Binder variants against a RimJ/RimL family N-acetyltransferase

The target was a RimJ/RimL family protein N-acetyltransferase from Halobacteriales.

Target sequence: MPGATFLEGDRVDLCTIETEDAEFLTEALNDPEVRVPLGIAEPQNETQHEEWIEEEVSSDDGFNLLVVAGDEPIGVINSNWMSERHGHAVMSAWIASDAHGQGYGTDATTTFIDFLIGERRMETVRAEAFAFNEKSNAMLQSIGMERVGTIPNWAFVDGEHHDSHIYAVTADQWRNRD

Starting minibinder sequence: SWYFNKMYNRMKRYVPAFRKAVENGEATDEPIEYFENRIEVSRKKLKRLAKKYKPDADLSFLD

Backbone model:
């Protein structure tokens, strides 16, 4: 049962993450289609996800929300690297593999950036995607973020190092996007 | 705590490596302002977690 709705998108709701969600997180984040693009190369169990919920989600250090479609959890979106003083936010998101290809990631991301810029007064929002993650790279560009850099050999996947691309959008760019 | 150790070990490797690159005049792909923000955020989070799980943890690498 998803938690309380905090933000409403067009296709998804962004809801509070509750302890009961640890089972969903465990199932989704051990799936190679989800964990590999996130750089996760070790198993994680429900107890570890419960600790993450207690220590990160329930803290005042950032924002962590459950992506929900049709009353079902389908992913997570968050910003845990923020500076209120400078107005910078780094965001991340993932969608469970059986929910890919339906515009849910785009809707969640757009809804969350609206919140970060509009209600939290962020001046710049940043996101990163490994170079091989073609869907995420394409999605970030499609919503108006610009690729501002590349970190060489950032991720080790399948015996090779891969680059990570850095995307950013300013509040002015976001408001003027079409 | 698993989460504290994971965050601590990751930042303990990252912060000195980035500082050394900047000190040596090496080009970095991450702007210095984002690095300073990462240090500030990491210090806040690690102090909170260390107070709970490992009060004597050495956080001086974040200075």
């Amino acid at each position: 049962m998803p938690g309380a709705t905090f933000l409403e998108g067009d296709r998804v709701d962004l809801c509070t993450i509750e302890t009961e969600d640890a089972e969903f997180l465990t199932e989704a984040l051990n799936d190679p289609e989800v964990r590999v693009p996130l750089g996760i190369a070790e198993p994680q169990n429900e107890t570890q996800h419960e600790e993450w919920i207690e220590e990160e989600v329930s803290s005042d250090d950032g924002f962590n929300l459950l992506v929900v479609a049709g009353d079902e959890p389908i992913g997570v979106i968050n910003s845990n690297w923020m500076s209120e003083r400078h107005g910078h936010a780094v965001m991340s998101a993932w969608i469970a593999s059986d929910a890919h290809g339906q515009g849910y990631g785009t809707d969640a991301t757009t809804t969350f950036i609206d919140f970060l810029i509009g209600e939290r007064r962020m001046e710049t929002v940043r996101a990163e995607a490994f170079a091989f993650n073609e869907k995420s790279n394409a999605m970030l560009q499609s919503i108006g973020m610009e690729r501002v850099g590349t970190i060489p050999n950032w991720a080790f996947v399948d015996g090779e190092h891969h680059d990570s691309h850095i995307y950013a959008v300013t509040a002015d760019q976001w408001r003027n996007r079409d | 705590s698993w989460y504290f150790n994971k965050m601590y070990n990751r930042m303990k490797r990252y912060v000195p490596a980035f500082r050394k690159a900047v000190e040596n005049g090496e080009a970095t792909d991450e702007p210095i302002e984002y690095f300073e923000n990462r240090i500030e955020v990491s210090r806040k989070k690690l102090k909170r977690l260390a107070k709970k799980y490992k009060p004597d943890a050495d956080l001086s690498f974040l200075d």

All structures and changes in binding came from computational modelling, and none was measured.

Trial 1 made K45I and R48K in helix 2 of the starting binder, which had no reliable pose from which to read contacts. Predicted binding was reduced. The variant could not be placed reliably either, leaving the loss unexplained, and the starting design was kept.

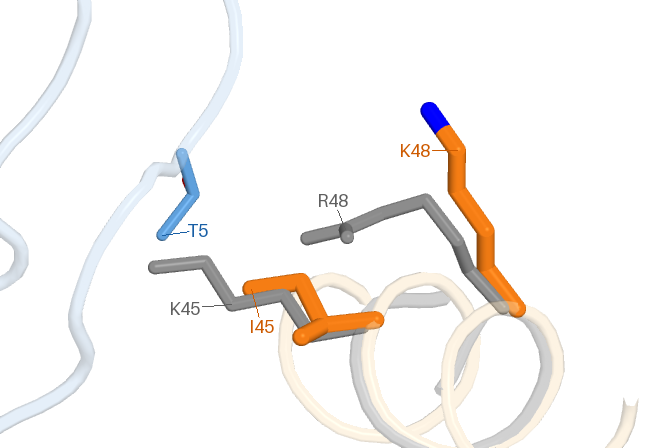
Overlay of R48K and K45I with target T5, showing old side chains in gray, new ones in orange and the target in blue. Only one of the repeated predictions is pictured each time, with dashes for its possible hydrogen bonds; the description keeps to bonds found in a majority of the models.

Trial 2 made K6F and A21L in helix 1, where the original contacts were likewise unknown. The predicted gain was large, and this became the best design so far. The binder now had a defined pose, with L21 against target P152 and W154 and F6 grazing target E42 and Q44. Leucine plausibly reached a hydrophobic patch that alanine was too short to cover, although neither mutation was tested alone.

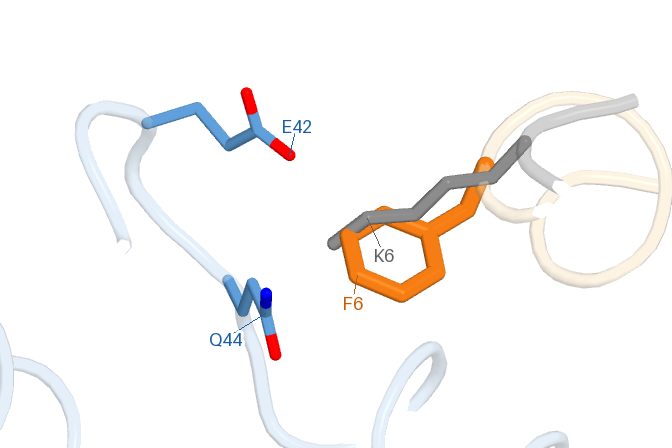
K6F with target E42 and Q44.

Trial 3 combined L21A and K45Q. L21 had rested on target P152 and W154, while K45 had formed a salt bridge with target E56, touched D61 and hydrogen-bonded to the N80 backbone. Predicted affinity was far lower, and both mutations were dropped. No dependable pose remained, perhaps because a hydrophobic contact and a charge pair were removed together.

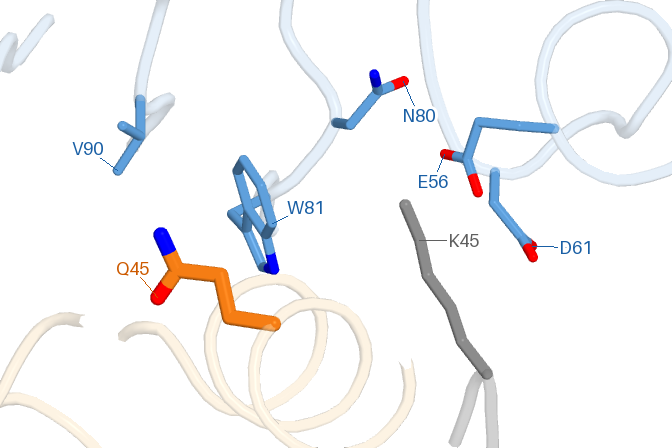
Overlay of K45Q with target E56, D61, N80, W81 and V90.

Trial 4 introduced F6D and K45M. F6 had lightly touched target E42 and Q44, and K45 had paired with target E56. The pair was predicted to destabilize the complex severely and was not kept. The binding pose became uncertain. Aspartate may have repelled target E42, and methionine could not replace the charge of lysine.

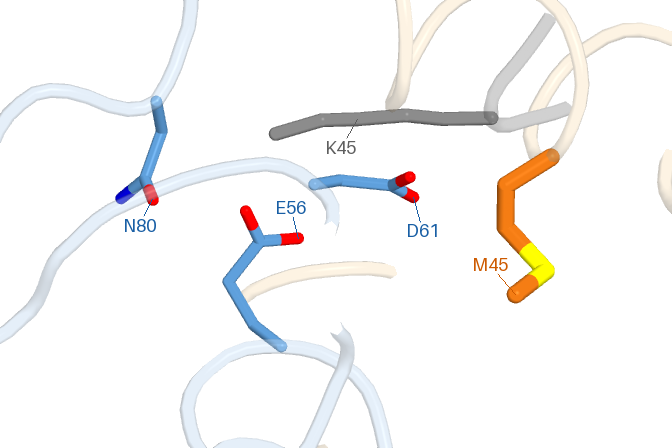
Overlay of K45M with target E56, D61 and N80.

Trial 5 tested E30V and Y53H. E30 had formed a salt bridge with target R126 and touched V148, while Y53 had packed against and hydrogen-bonded to target E55. Predicted binding was essentially unchanged, so the best design so far stood. H53 preserved both interactions with target E55, and V30 met target G149, T150 and I166. New packing may have offset the lost salt bridge, though contacts also shifted elsewhere.

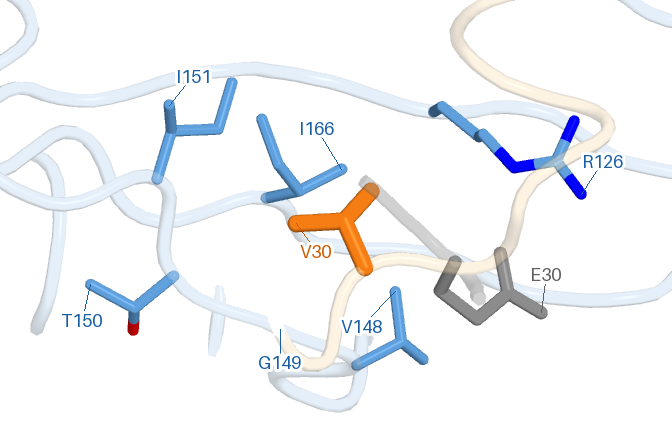
E30V with target R126, V148, G149, T150, I151 and I166.

Trial 6 paired A17E with Y53S. A17 had lain against target W154, and Y53 against target E55. A large predicted loss followed, and neither mutation was retained. The variant had no trustworthy pose. A charge beside the tryptophan ring may have been costly, and serine was probably too short to reach target E55 as tyrosine and histidine had.

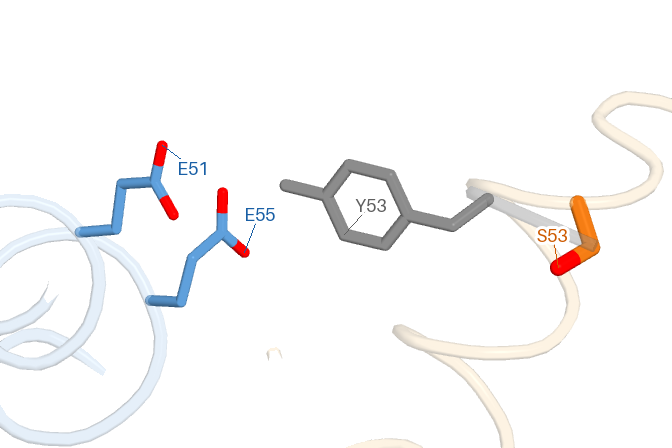
Y53S with target E51 and E55.

Trial 7 made E30D and Y34F. E30 had paired with target R126, while Y34 had contacted target V90, R126 and I166 and hydrogen-bonded to E128. Predicted binding was sharply reduced, and the variant was set aside. Its contacts could not be assigned. Since the E30 salt bridge had seemed dispensable in trial 5, the missing tyrosine hydroxyl was a reasonable suspect, but a poorly placed aspartate could also have contributed.

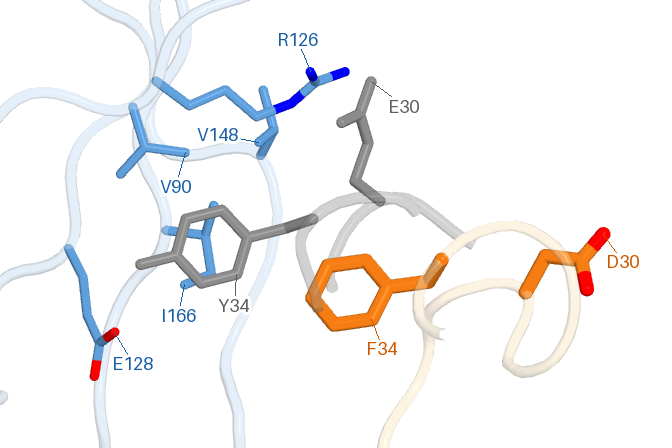
Overlay of Y34F and E30D with target V90, R126, E128, V148 and I166.

Trial 8 introduced F4R and E33I. F4 had only brushed target E51, whereas E33 had formed a salt bridge with target R126. Predicted affinity was much lower, and both were discarded. No clear pose emerged. Losing the charge pair was one possible cause, and disturbing the binder's own packing around F4 was another.

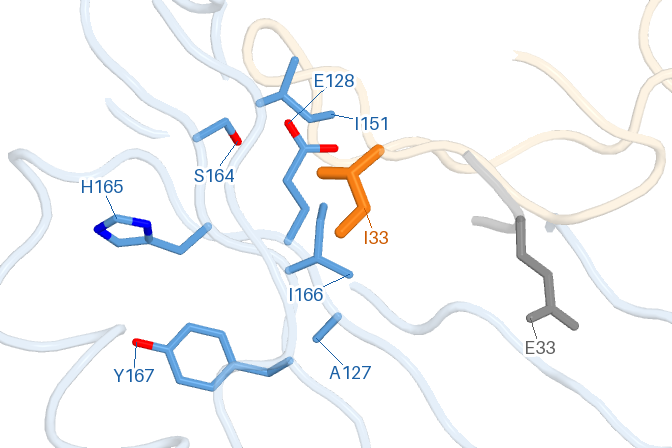
Overlay of E33I with target residues including E128, I151 and I166.

Trial 9 combined F6M and L49N. F6 had made marginal contact with target E42 and Q44, and L49 had packed against target E55. The mutations were predicted to destabilize the complex greatly and were dropped. The binder could no longer be placed reliably. Asparagine may have weakened both packing and helix 2, although F6 could have mattered more than its light contacts suggested.

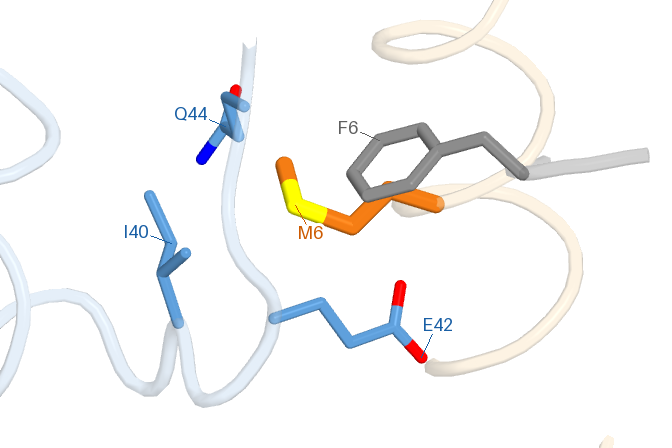
F6M with target I40, E42 and Q44.

Trial 10 tested N37Y and R38Y. N37 had hydrogen-bonded to target H88, while R38 had lain against target W81 and formed a salt bridge with E128. The predicted loss was large, leaving the best design so far in place. The pose was unresolved. Adjacent tyrosines may have crowded the site, and neither supplied a positive charge for target E128.

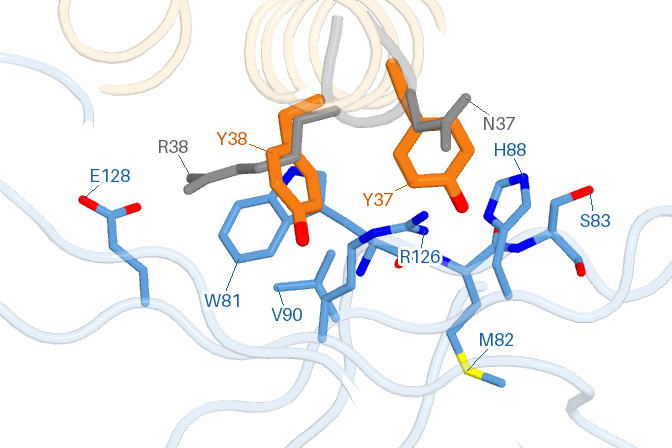
Overlay of N37Y and R38Y with target residues including W81, H88 and E128.

Trial 11 made A17M and N37F. A17 had touched target W154, and N37 had bonded to target H88. Predicted binding improved, and both mutations were carried forward. M17 stayed on target W154, while F37 spread across target W81, M82, S83, H88 and V90. This broad packing probably outweighed the lost hydrogen bond, though methionine may have helped too. An aromatic ring evidently fitted at binder position 37, suggesting that trial 10 had suffered from R38Y or from the extra hydroxyl of Y37.

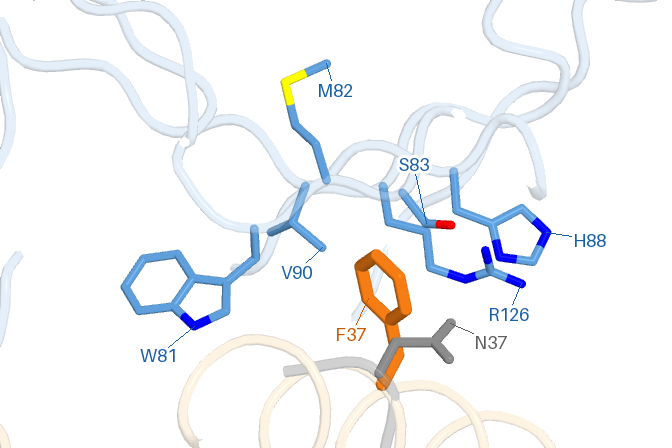
N37F with target W81, M82, S83, H88, V90 and R126.

Trial 12 paired W2L with V41I. W2 had packed against target Q44 and Q48, with a backbone hydrogen bond to E51, and V41 had touched target W81. Predicted affinity was lower than for the trial 11 design, which was kept. L2 retained the hydrogen bond and the contact with target Q48 but lost Q44, and I41 still met target W81. Binder R10 gained a salt bridge with target E42, apparently too little to offset a smaller side chain at position 2 or a bulkier one at 41.

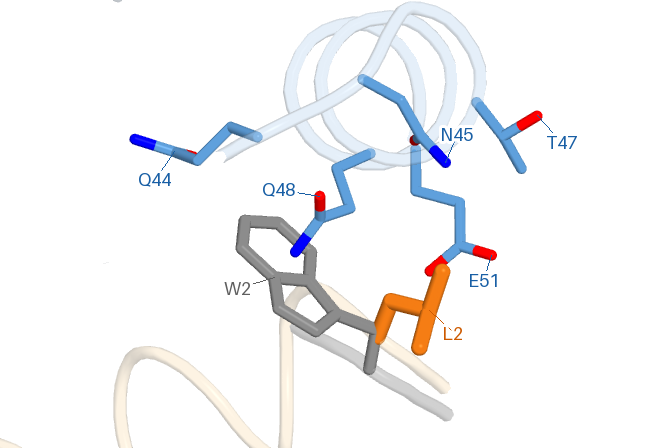
W2L with target Q44, N45, T47, Q48 and E51.

Trial 13 introduced Y14T and F35T, replacing two rings that had both rested on target W154. Predicted binding was greatly reduced, and neither mutation was kept. T14 scarcely reached the tryptophan, and T35 had no consistent target contact. The short threonines probably left much of that ring uncovered, and may also have made the helices less stable.

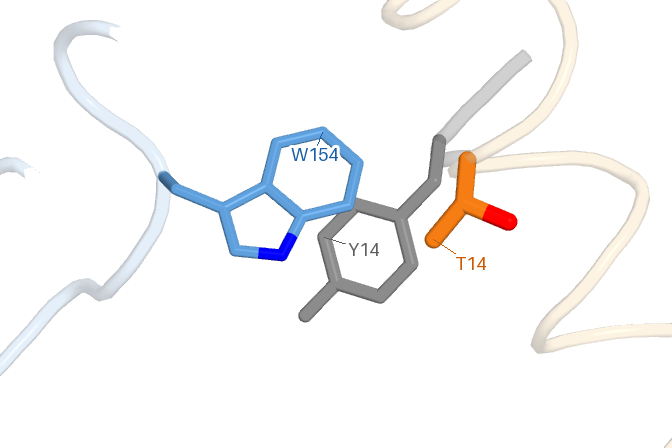
Y14T with target W154.

Trial 14 combined Y14R and A27L. Y14 had contacted target W154, while A27, in the loop between the binder's helices, had no steady partner on the target. The pair was predicted to stabilize the complex and gave the new best design so far. R14 still lay against target W154 and added a salt bridge with E128, and L27 reached target I151 and P152. Binder F18 lost its contacts with target I151 and W154. Arginine seemed long enough to provide packing as well as charge, but its contribution could not be separated from that of leucine.

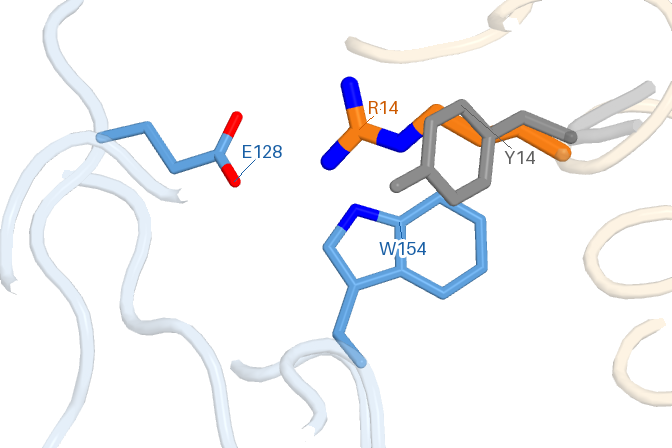
Y14R with target E128 and W154.

Trial 15 made E30W and Y34N. E30 had engaged target R126 and V148, and Y34 had sat among target V90, R126, E128 and I166, hydrogen-bonding to E128. The result was a large predicted loss, and both were rejected. No reliable pose was found. Asparagine probably could not fill the space left by tyrosine, and tryptophan may have been too bulky at position 30.

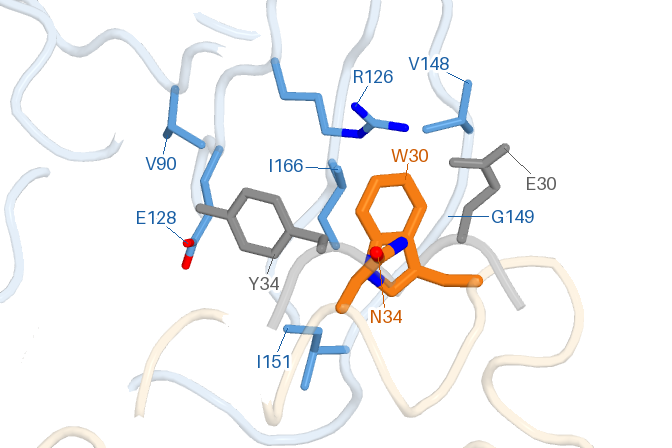
Overlay of Y34N and E30W with target residues including V90, R126, E128, V148 and I166.

The best design overall came from trial 14. It carried K6F, Y14R, M17 in place of A17, A21L, A27L and N37F, and had a confidently modelled interface and far higher predicted affinity than the start.

Final sequence: SWYFNFMYNRMKRRVPMFRKLVENGELTDEPIEYFEFRIEVSRKKLKRLAKKYKPDADLSFLD

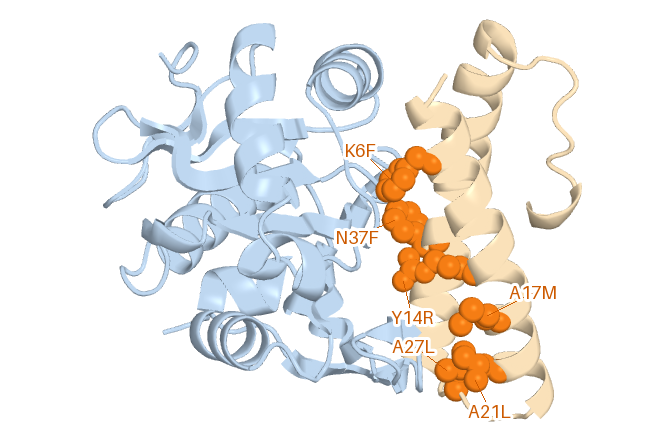
The final complex, with the target in pale blue, the binder in pale orange and side chains that differ from the start as orange spheres.

The predictions favored hydrophobic cover for two target patches. Binder M17, L21, L27 and F35 covered the patch formed by target I151, P152 and W154, while binder F37 covered the one around target W81, H88 and V90, with binder V41 also on that tryptophan. Between the patches, target E128 was met by the positive charges of binder R14 and R38 and a hydrogen bond from binder Y34. The acidic stretch from target E51 to D61 was matched by basic residues at binder positions 45, 48 and 52 and by hydrogen-bonding rings at 3 and 53, with binder W2 packed nearby.

Because mutations came in pairs, these individual preferences remained inferences. The predictions disfavored variants that removed the positive charge at binder position 38 or 45, replaced Y34, put acids at 6 or 17, or shortened the packing side chains at 2, 14, 21 or 35. They favored larger nonpolar side chains on the target's hydrophobic patches, with the charge pairs to its acidic residues kept intact.